# Side-chain substitutions in a nanobody against a DUF1330 protein

A leucine in a surface loop stood out from its largely polar surroundings on the target, a bacterial DUF1330 domain-containing protein. Beside it lay helices that mixed glutamines and charged residues with small alanines, and this surface faced the binder, a nanobody of 124 residues.

Target sequence: MSSAYIIASVTVTNPEQYEDYRRLSTQAMQVHGAEVCVRGGRVEVLEGDWNPGRTVVLKFPTMEAARAFYESAEYQQAKAARLGAAVMRMVCVEGV

Starting nanobody: QVQLQESGGGLVQAGGSLRLSCAASGREESLYYMGWFRQAPGKEREFVAAVNLERGNTYYADSVKGRFTISRDNAKNTVFLQMNSLKPEDTAVYYCAGIRLDKINGRFRLKEYWGKGTQVTVSS

Folding the sequences together gives this model.
């Protein structure tokens, strides 16, 4: 089974509320075995006219594990907490 | 199925106040969040305020902090938006939103519910 990655591009619009999301999503990551590869590190655009914003990369053992994390009670509660605090673009990508 | 019904909109002069109400009904009255969004003509819908119905936390857009207050009744099926010091830029259709946490086949998802909206017009 190939590994899987959740990749998110985030524009934070309410930083104080977003901190609640960060705390709750951290708990979800721990419960569901996410490996945190990138979480808001420095971004350098190498090519293209775009701004990825705050970037998050999580690694999971399988696509199924990544989906289970996203559809878990823990993550969905975190998602509710970011209502109005961020614009989020998120994908799940199969690795090699 | 949850239904959301807004009320309390209307015409008010700048500097005035309005109180919006949103009543939730139906068999899924265990909403997790309730809140307000607004949409002015030619603009995208924007967040205004929300309350976590389990913990009581409240959240506000920067543009309304200090002027608007979200609250709920003790029965927890109605939320209010007290809008003070209204400005012409607050003119919009205000939508009540509710979020429920569903579990289907062991998987969780948010279910969003929206009211039909109530017009608030602030004249100068």

All structures and binding outcomes here were predicted by computation, and none was checked by experiment. Numbering runs sequentially along each chain and follows no antibody scheme.

Initially, the binder's CDR1 rested on target Q77, A80 and A81, its CDR2 reached Q17 and D20, and its CDR3 ran from target E71 to the loop leucine, L83. Framework residues F37 and F47 covered target L83 and G84. Each mutant was made from the best design so far, the incumbent, and compared with it. All substitutions were in the binder.

## R109Y

R109, in CDR3, only grazed target Q76. Carrying R109Y, the binder was improved in predicted binding and became the incumbent. The tyrosine touched Q76 just as lightly, while binder Y59 gained packing against target D20. The contacts at position 109 itself did not explain the gain.

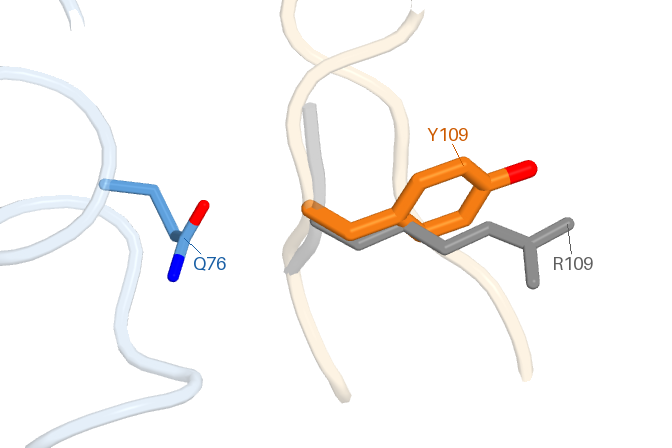
R109Y beside target Q76, with the old side chain in gray, the new one in orange and target residues in blue. These views use one predicted model apiece and draw its polar contacts as dashes; the text follows the consensus of the predictions, so the two can differ.

## L110T

L110, in CDR3, lay against target Q76, K79 and A80, and its backbone hydrogen-bonded to Q76. With threonine there, predicted binding went down. T110 kept the backbone bond and the A80 contact and added a hydrogen bond to K79, but no longer packed against Q76 or K79. A short side chain branched at the β-carbon may have fitted this helix poorly.

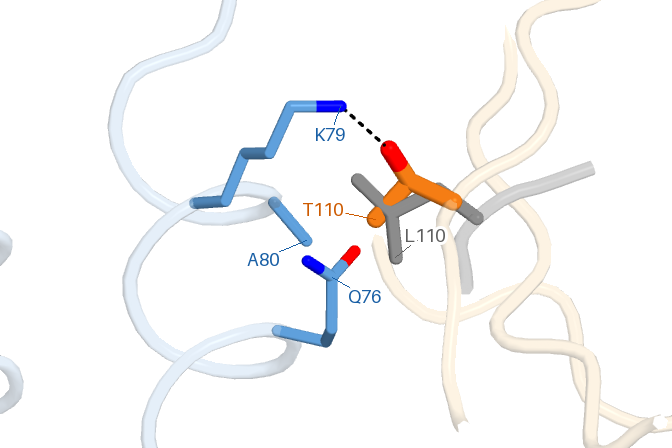
L110T with target Q76, K79 and A80.

## L110I

Isoleucine replaced the same leucine over target Q76, K79 and A80. In the prediction, this mutant looked like a large step backward, and no reliable binding arrangement emerged. Because the two residues are equal in size and similarly hydrophobic, shape was the likely cause: isoleucine, like threonine, branches next to the backbone.

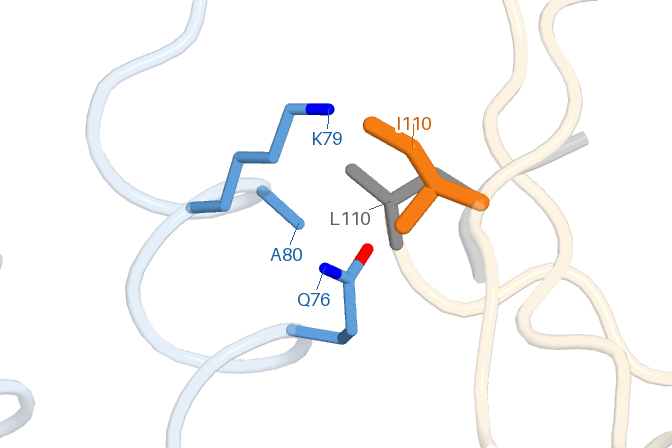
L110I with target Q76, K79 and A80.

## F108A

F108, in CDR3, contacted target S72, A73 and Q76 and shared a backbone-to-backbone hydrogen bond with E71. With F108A in place, the binder was expected to bind far worse. It could not be placed on the target with confidence. Alanine can form the same backbone bond, so losing the ring presumably removed support that this particular incumbent needed.

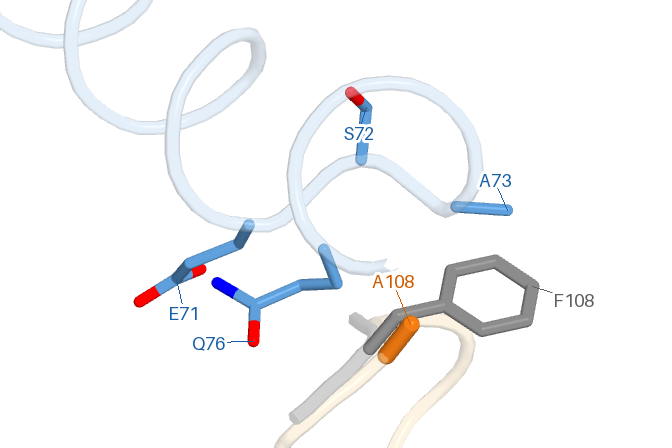
F108A with target E71, S72, A73 and Q76.

## F108P

Proline was next placed at position 108, where phenylalanine lay along target E71 to A73 and Q76. Its introduction was predicted to weaken binding greatly, and it left no dependable model of the complex. Proline lacks an amide hydrogen and restricts the backbone, either of which could have disrupted the pairing with E71.

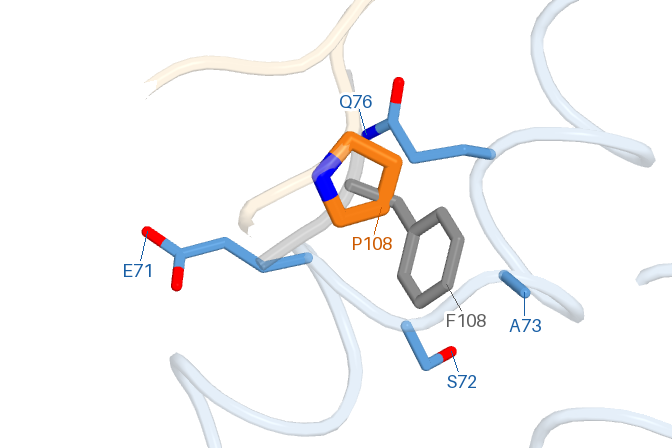
F108P with target E71, S72, A73 and Q76.

## Y59N+L110P

Y59, in CDR2, packed against target Q17 and D20 and hydrogen-bonded to D20, while binder L110 covered target Q76, K79 and A80. Between Y59N+L110P and the incumbent, the predicted advantage lay heavily with the incumbent. The mutant's position on the target was uncertain. Asparagine may have been too short to reach D20, or proline may have distorted CDR3, but the effects could not be separated.

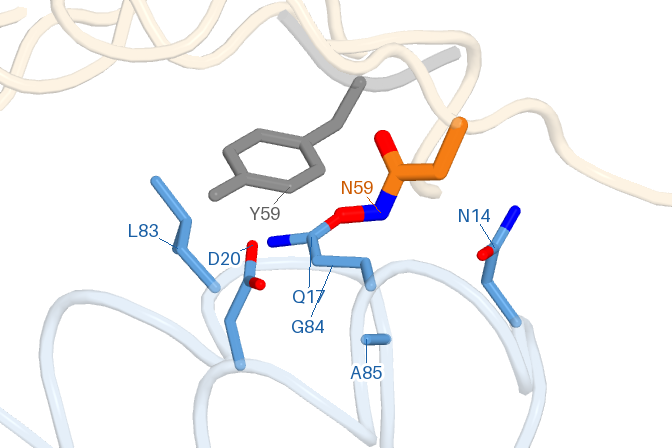
Y59N amid target residues including N14, Q17, D20 and L83.

## Y32L

Y32, in CDR1, rested on target Q77 and A80. Carrying Y32L, the binder showed better computed binding, and the substitution joined R109Y in the incumbent. Leucine only brushed those two residues, but framework F47 gained contact with target L83. The smaller side chain perhaps let the binder settle more closely against the target loop.

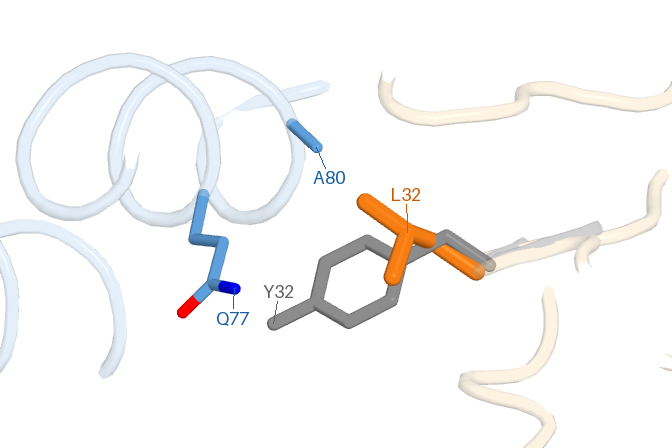
Y32L with target Q77 and A80.

## L110T in the presence of Y32L

In the new incumbent, L110 still packed against target Q76, K79 and A80. When it was changed to threonine here, predicted binding fell sharply. T110 hydrogen-bonded to K79 and, through its backbone, to Q76, but retained none of the packing. The binder shifted, and its F47 lost target L83. The polar bonds apparently could not offset the poorer fit.

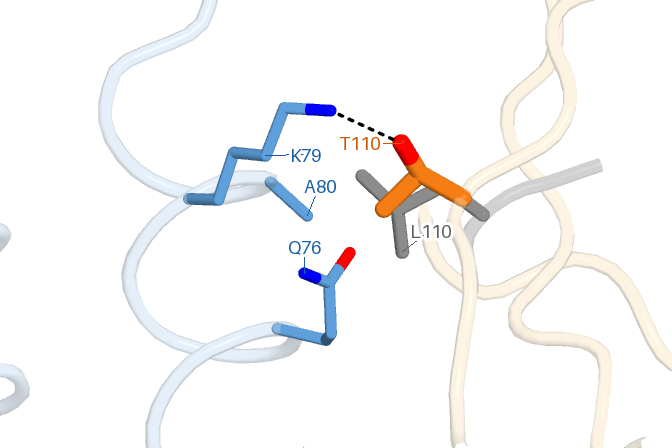
L110T in the Y32L background, with target Q76, K79 and A80.

## L32R+Y33R

Arginines replaced two CDR1 neighbours: L32, lightly touching target Q77 and A80, and Y33, packed against A80. The modelled mutant looked like a major setback. It adopted a different orientation, with both arginines salt-bridged to target D20, R33 against target Q17, and R32 near the like charge of target R23. The small nonpolar surface of A80 probably suited the charged pair badly, and salt bridges elsewhere did not compensate.

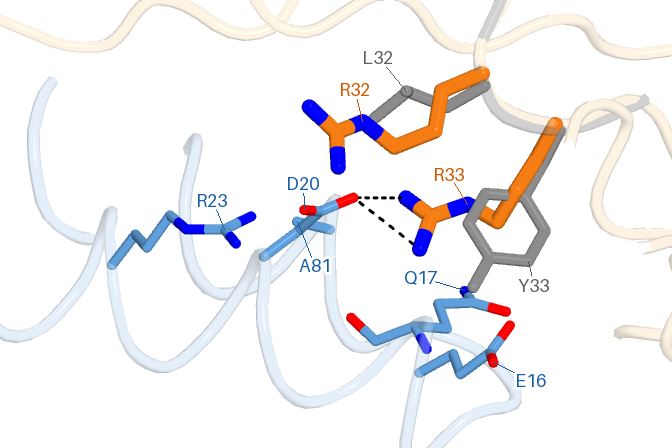
L32R+Y33R with target E16, Q17, D20, R23 and A81, the old binder superimposed on the new pose.

## Y59V+R107G

Binder Y59 touched target Q17 and hydrogen-bonded to D20. R107, in CDR3, packed against target E71 and formed a salt bridge with it, though close to the positive target R67. With Y59V+R107G in place, the binder was predicted to bind worse. Valine kept Q17 but lost the D20 bond, and glycine scarcely reached E71, although binder L101 gained contact with target Q76. Either lost polar interaction could have accounted for the decline.

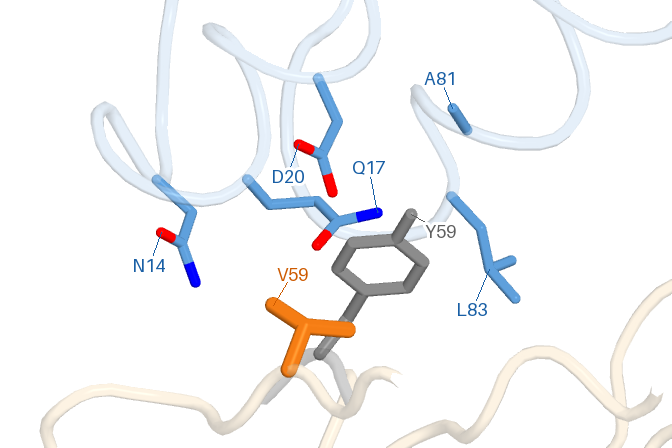
Y59V amid target residues including N14, Q17 and D20.

## N52I+F108A

N52, in CDR2, had no consistent contact with the target, whereas F108 lay against target S72, A73 and Q76 and paired with the E71 backbone. Introducing N52I+F108A was predicted to improve binding, and both substitutions entered the incumbent.

I52 packed against target A81, and A108 kept the partners of the phenylalanine, backbone bond included. The binder shifted, so that its L32 settled onto target Q77 and A80 and its Y33 left A80 to hydrogen-bond with the L83 backbone. Binder F47 and L101 lost their contacts with target L83 and Q77, respectively. Since F108A alone had fared badly in an earlier incumbent, the new hydrophobic contact may have made the ring dispensable. However, N52I was never tested alone, and Y32L had been added in between.

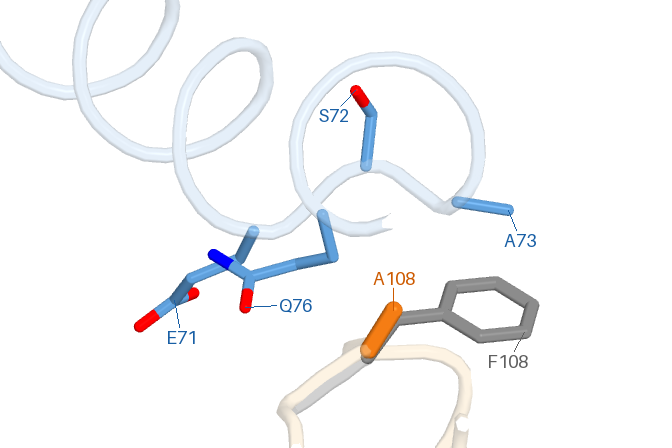
F108A with target E71, S72, A73 and Q76.

## N57V+R107P

N57, in CDR2, hydrogen-bonded to target D20, and binder R107 held its salt bridge to target E71. Carrying N57V+R107P, the binder was severely impaired in predicted binding, with no trustworthy placement on the target. Neither new side chain could reproduce the polar interaction it replaced, and proline may also have bent CDR3. Their separate contributions remained unknown.

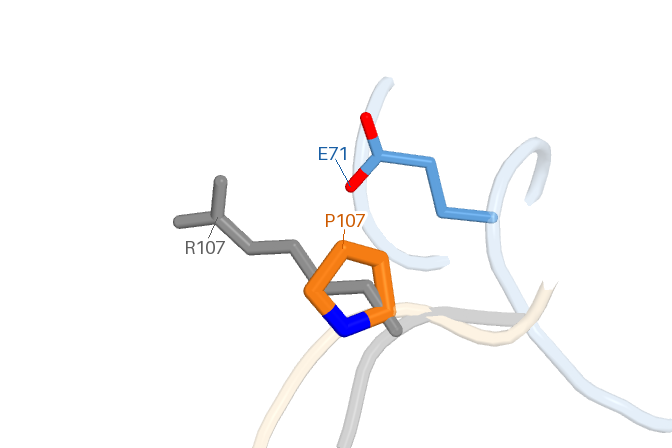
R107P with target E71.

## R55I

R55, in CDR2, lay against target R23 despite their shared positive charge. When it became isoleucine, computed binding dropped steeply. I55 made only glancing contact with target D20 and R23, and neighbouring binder E54 lost its salt bridge to R23, while binder L110 gained a backbone bond to target Q76. Relieving the apparent repulsion seems to have mattered less than losing the packing and the adjacent bridge.

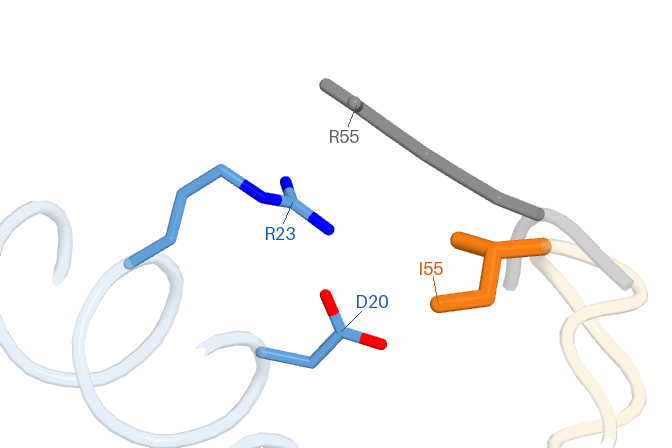
R55I with target D20 and R23.

## R55E+R107Y

This mutant replaced both R55, beside target R23, and R107, the salt-bridge partner of target E71. Compared with the incumbent, it was at a large predicted disadvantage. E55 formed a salt bridge with R23, but binder E54 lost its own, so one bridge merely replaced another. Y107 packed against E71 without pairing with its charge. Either change, or both, may have been responsible.

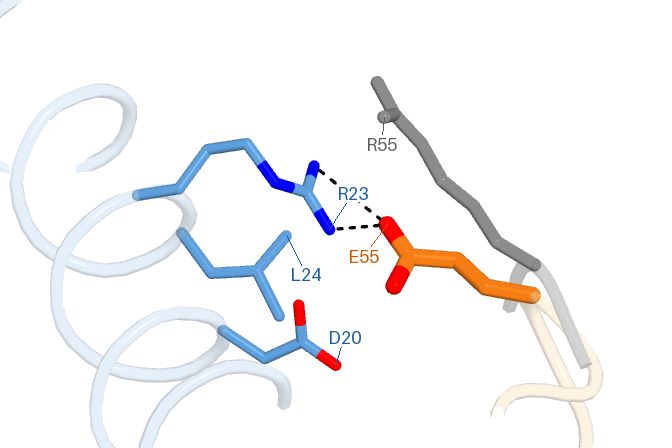
R55E with target D20, R23 and L24.

## R107G

Glycine was now introduced alone at position 107, where arginine both packed against target E71 and paired with its charge. By prediction, the mutant looked like a step backward. G107 hardly touched E71, suggesting that the arginine side chain contributed to the interface, although added loop flexibility could also have played a part.

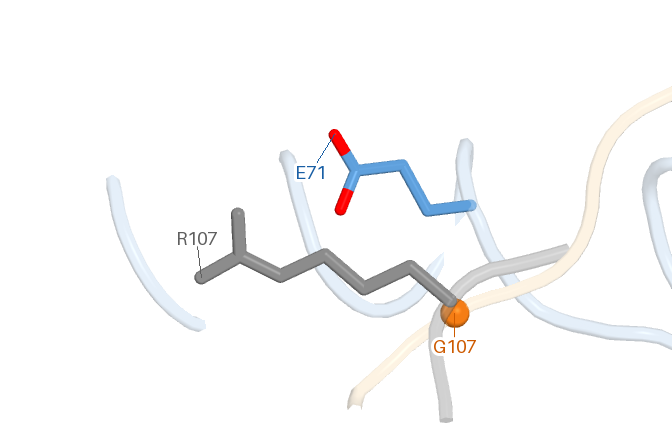
R107G with target E71.

## R107T

Threonine replaced the same arginine opposite target E71. With R107T in place, the binder was expected to bind less well. T107 preserved the packing against E71 but not the salt bridge. Taken with the glycine result, this pointed to positive charge as the useful property here.

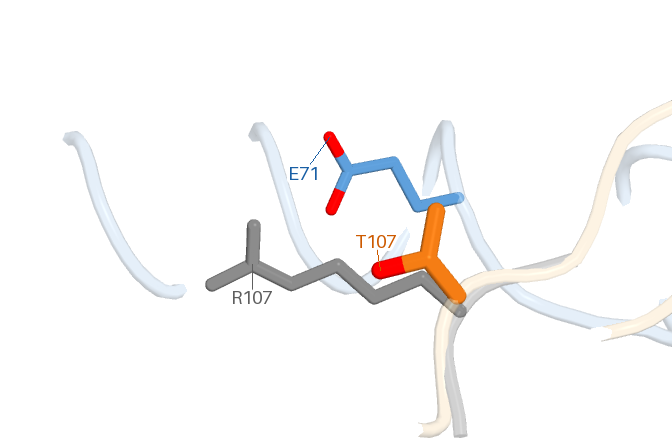
R107T with target E71.

## L110N

Binder L110 continued to lie across target Q76, K79 and A80. On introducing asparagine, binding was predicted to stay about the same, and the incumbent was retained. N110 gave up K79 and A80 but still packed against Q76, bonding to that residue through its own backbone and also hydrogen-bonding to the Q76 backbone. These bonds plausibly balanced the lost packing. Asparagine, like leucine, branches at the γ-carbon, which may explain why it was tolerated when threonine and isoleucine, in earlier incumbents, were not.

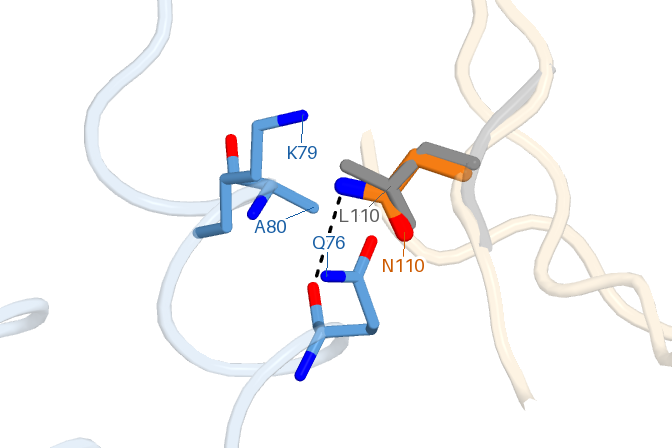
L110N with target Q76, K79 and A80.

## Y33W

Y33, in CDR1, packed against target L83 and hydrogen-bonded to its backbone. Between Y33W and the incumbent, the prediction strongly favored the incumbent. Tryptophan still touched L83 but bonded to the backbone of target A80 instead. Binder L32 lost A80, and framework F37 lost target L83 and G84, suggesting that the larger ring crowded its neighbours off the surface.

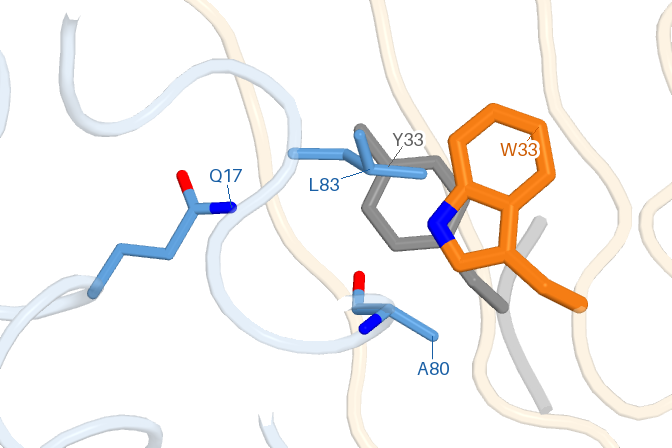
Y33W with target Q17, A80 and L83.

## Y32L+N52I+F108A+R109Y and the preferences of the site

The best design overall carried Y32L+N52I+F108A+R109Y. It was predicted to bind far better than the starting nanobody, and its interface was modelled with confidence.

Final nanobody: QVQLQESGGGLVQAGGSLRLSCAASGREESLLYMGWFRQAPGKEREFVAAVILERGNTYYADSVKGRFTISRDNAKNTVFLQMNSLKPEDTAVYYCAGIRLDKINGRAYLKEYWGKGTQVTVSS

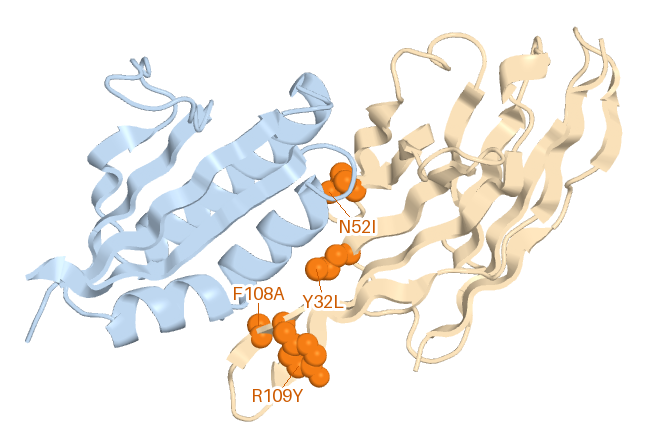
The final complex, with the target in pale blue, the binder in pale orange and the side chains that differ from the start as orange spheres.

The predictions favored a closely fitted hydrophobic cover over target A80, A81, L83 and G84, supplied by binder L32, Y33, F37, F47, I52 and I99. Leucine was preferred to tyrosine at position 32, and tyrosine to tryptophan at 33. In CDR3, position 110 suited leucine or asparagine against target Q76. Position 108 paired with the backbone of target E71 and accepted alanine only in the design that also carried L32 and I52. Tyrosine was favored over arginine at 109, for no evident reason.

Around this core, the predictions favored a positive residue at binder position 107 opposite target E71, and the binder pair E54 and R55 at target R23. Hydrogen bonds from binder N57 and Y59 to target D20 also appeared worth keeping, although those positions were changed only in double mutants. The models disfavored β-branching at 110, mutants with proline at 107, 108 or 110, paired arginines at 32 and 33, and replacing R55 merely because it sat beside a like charge.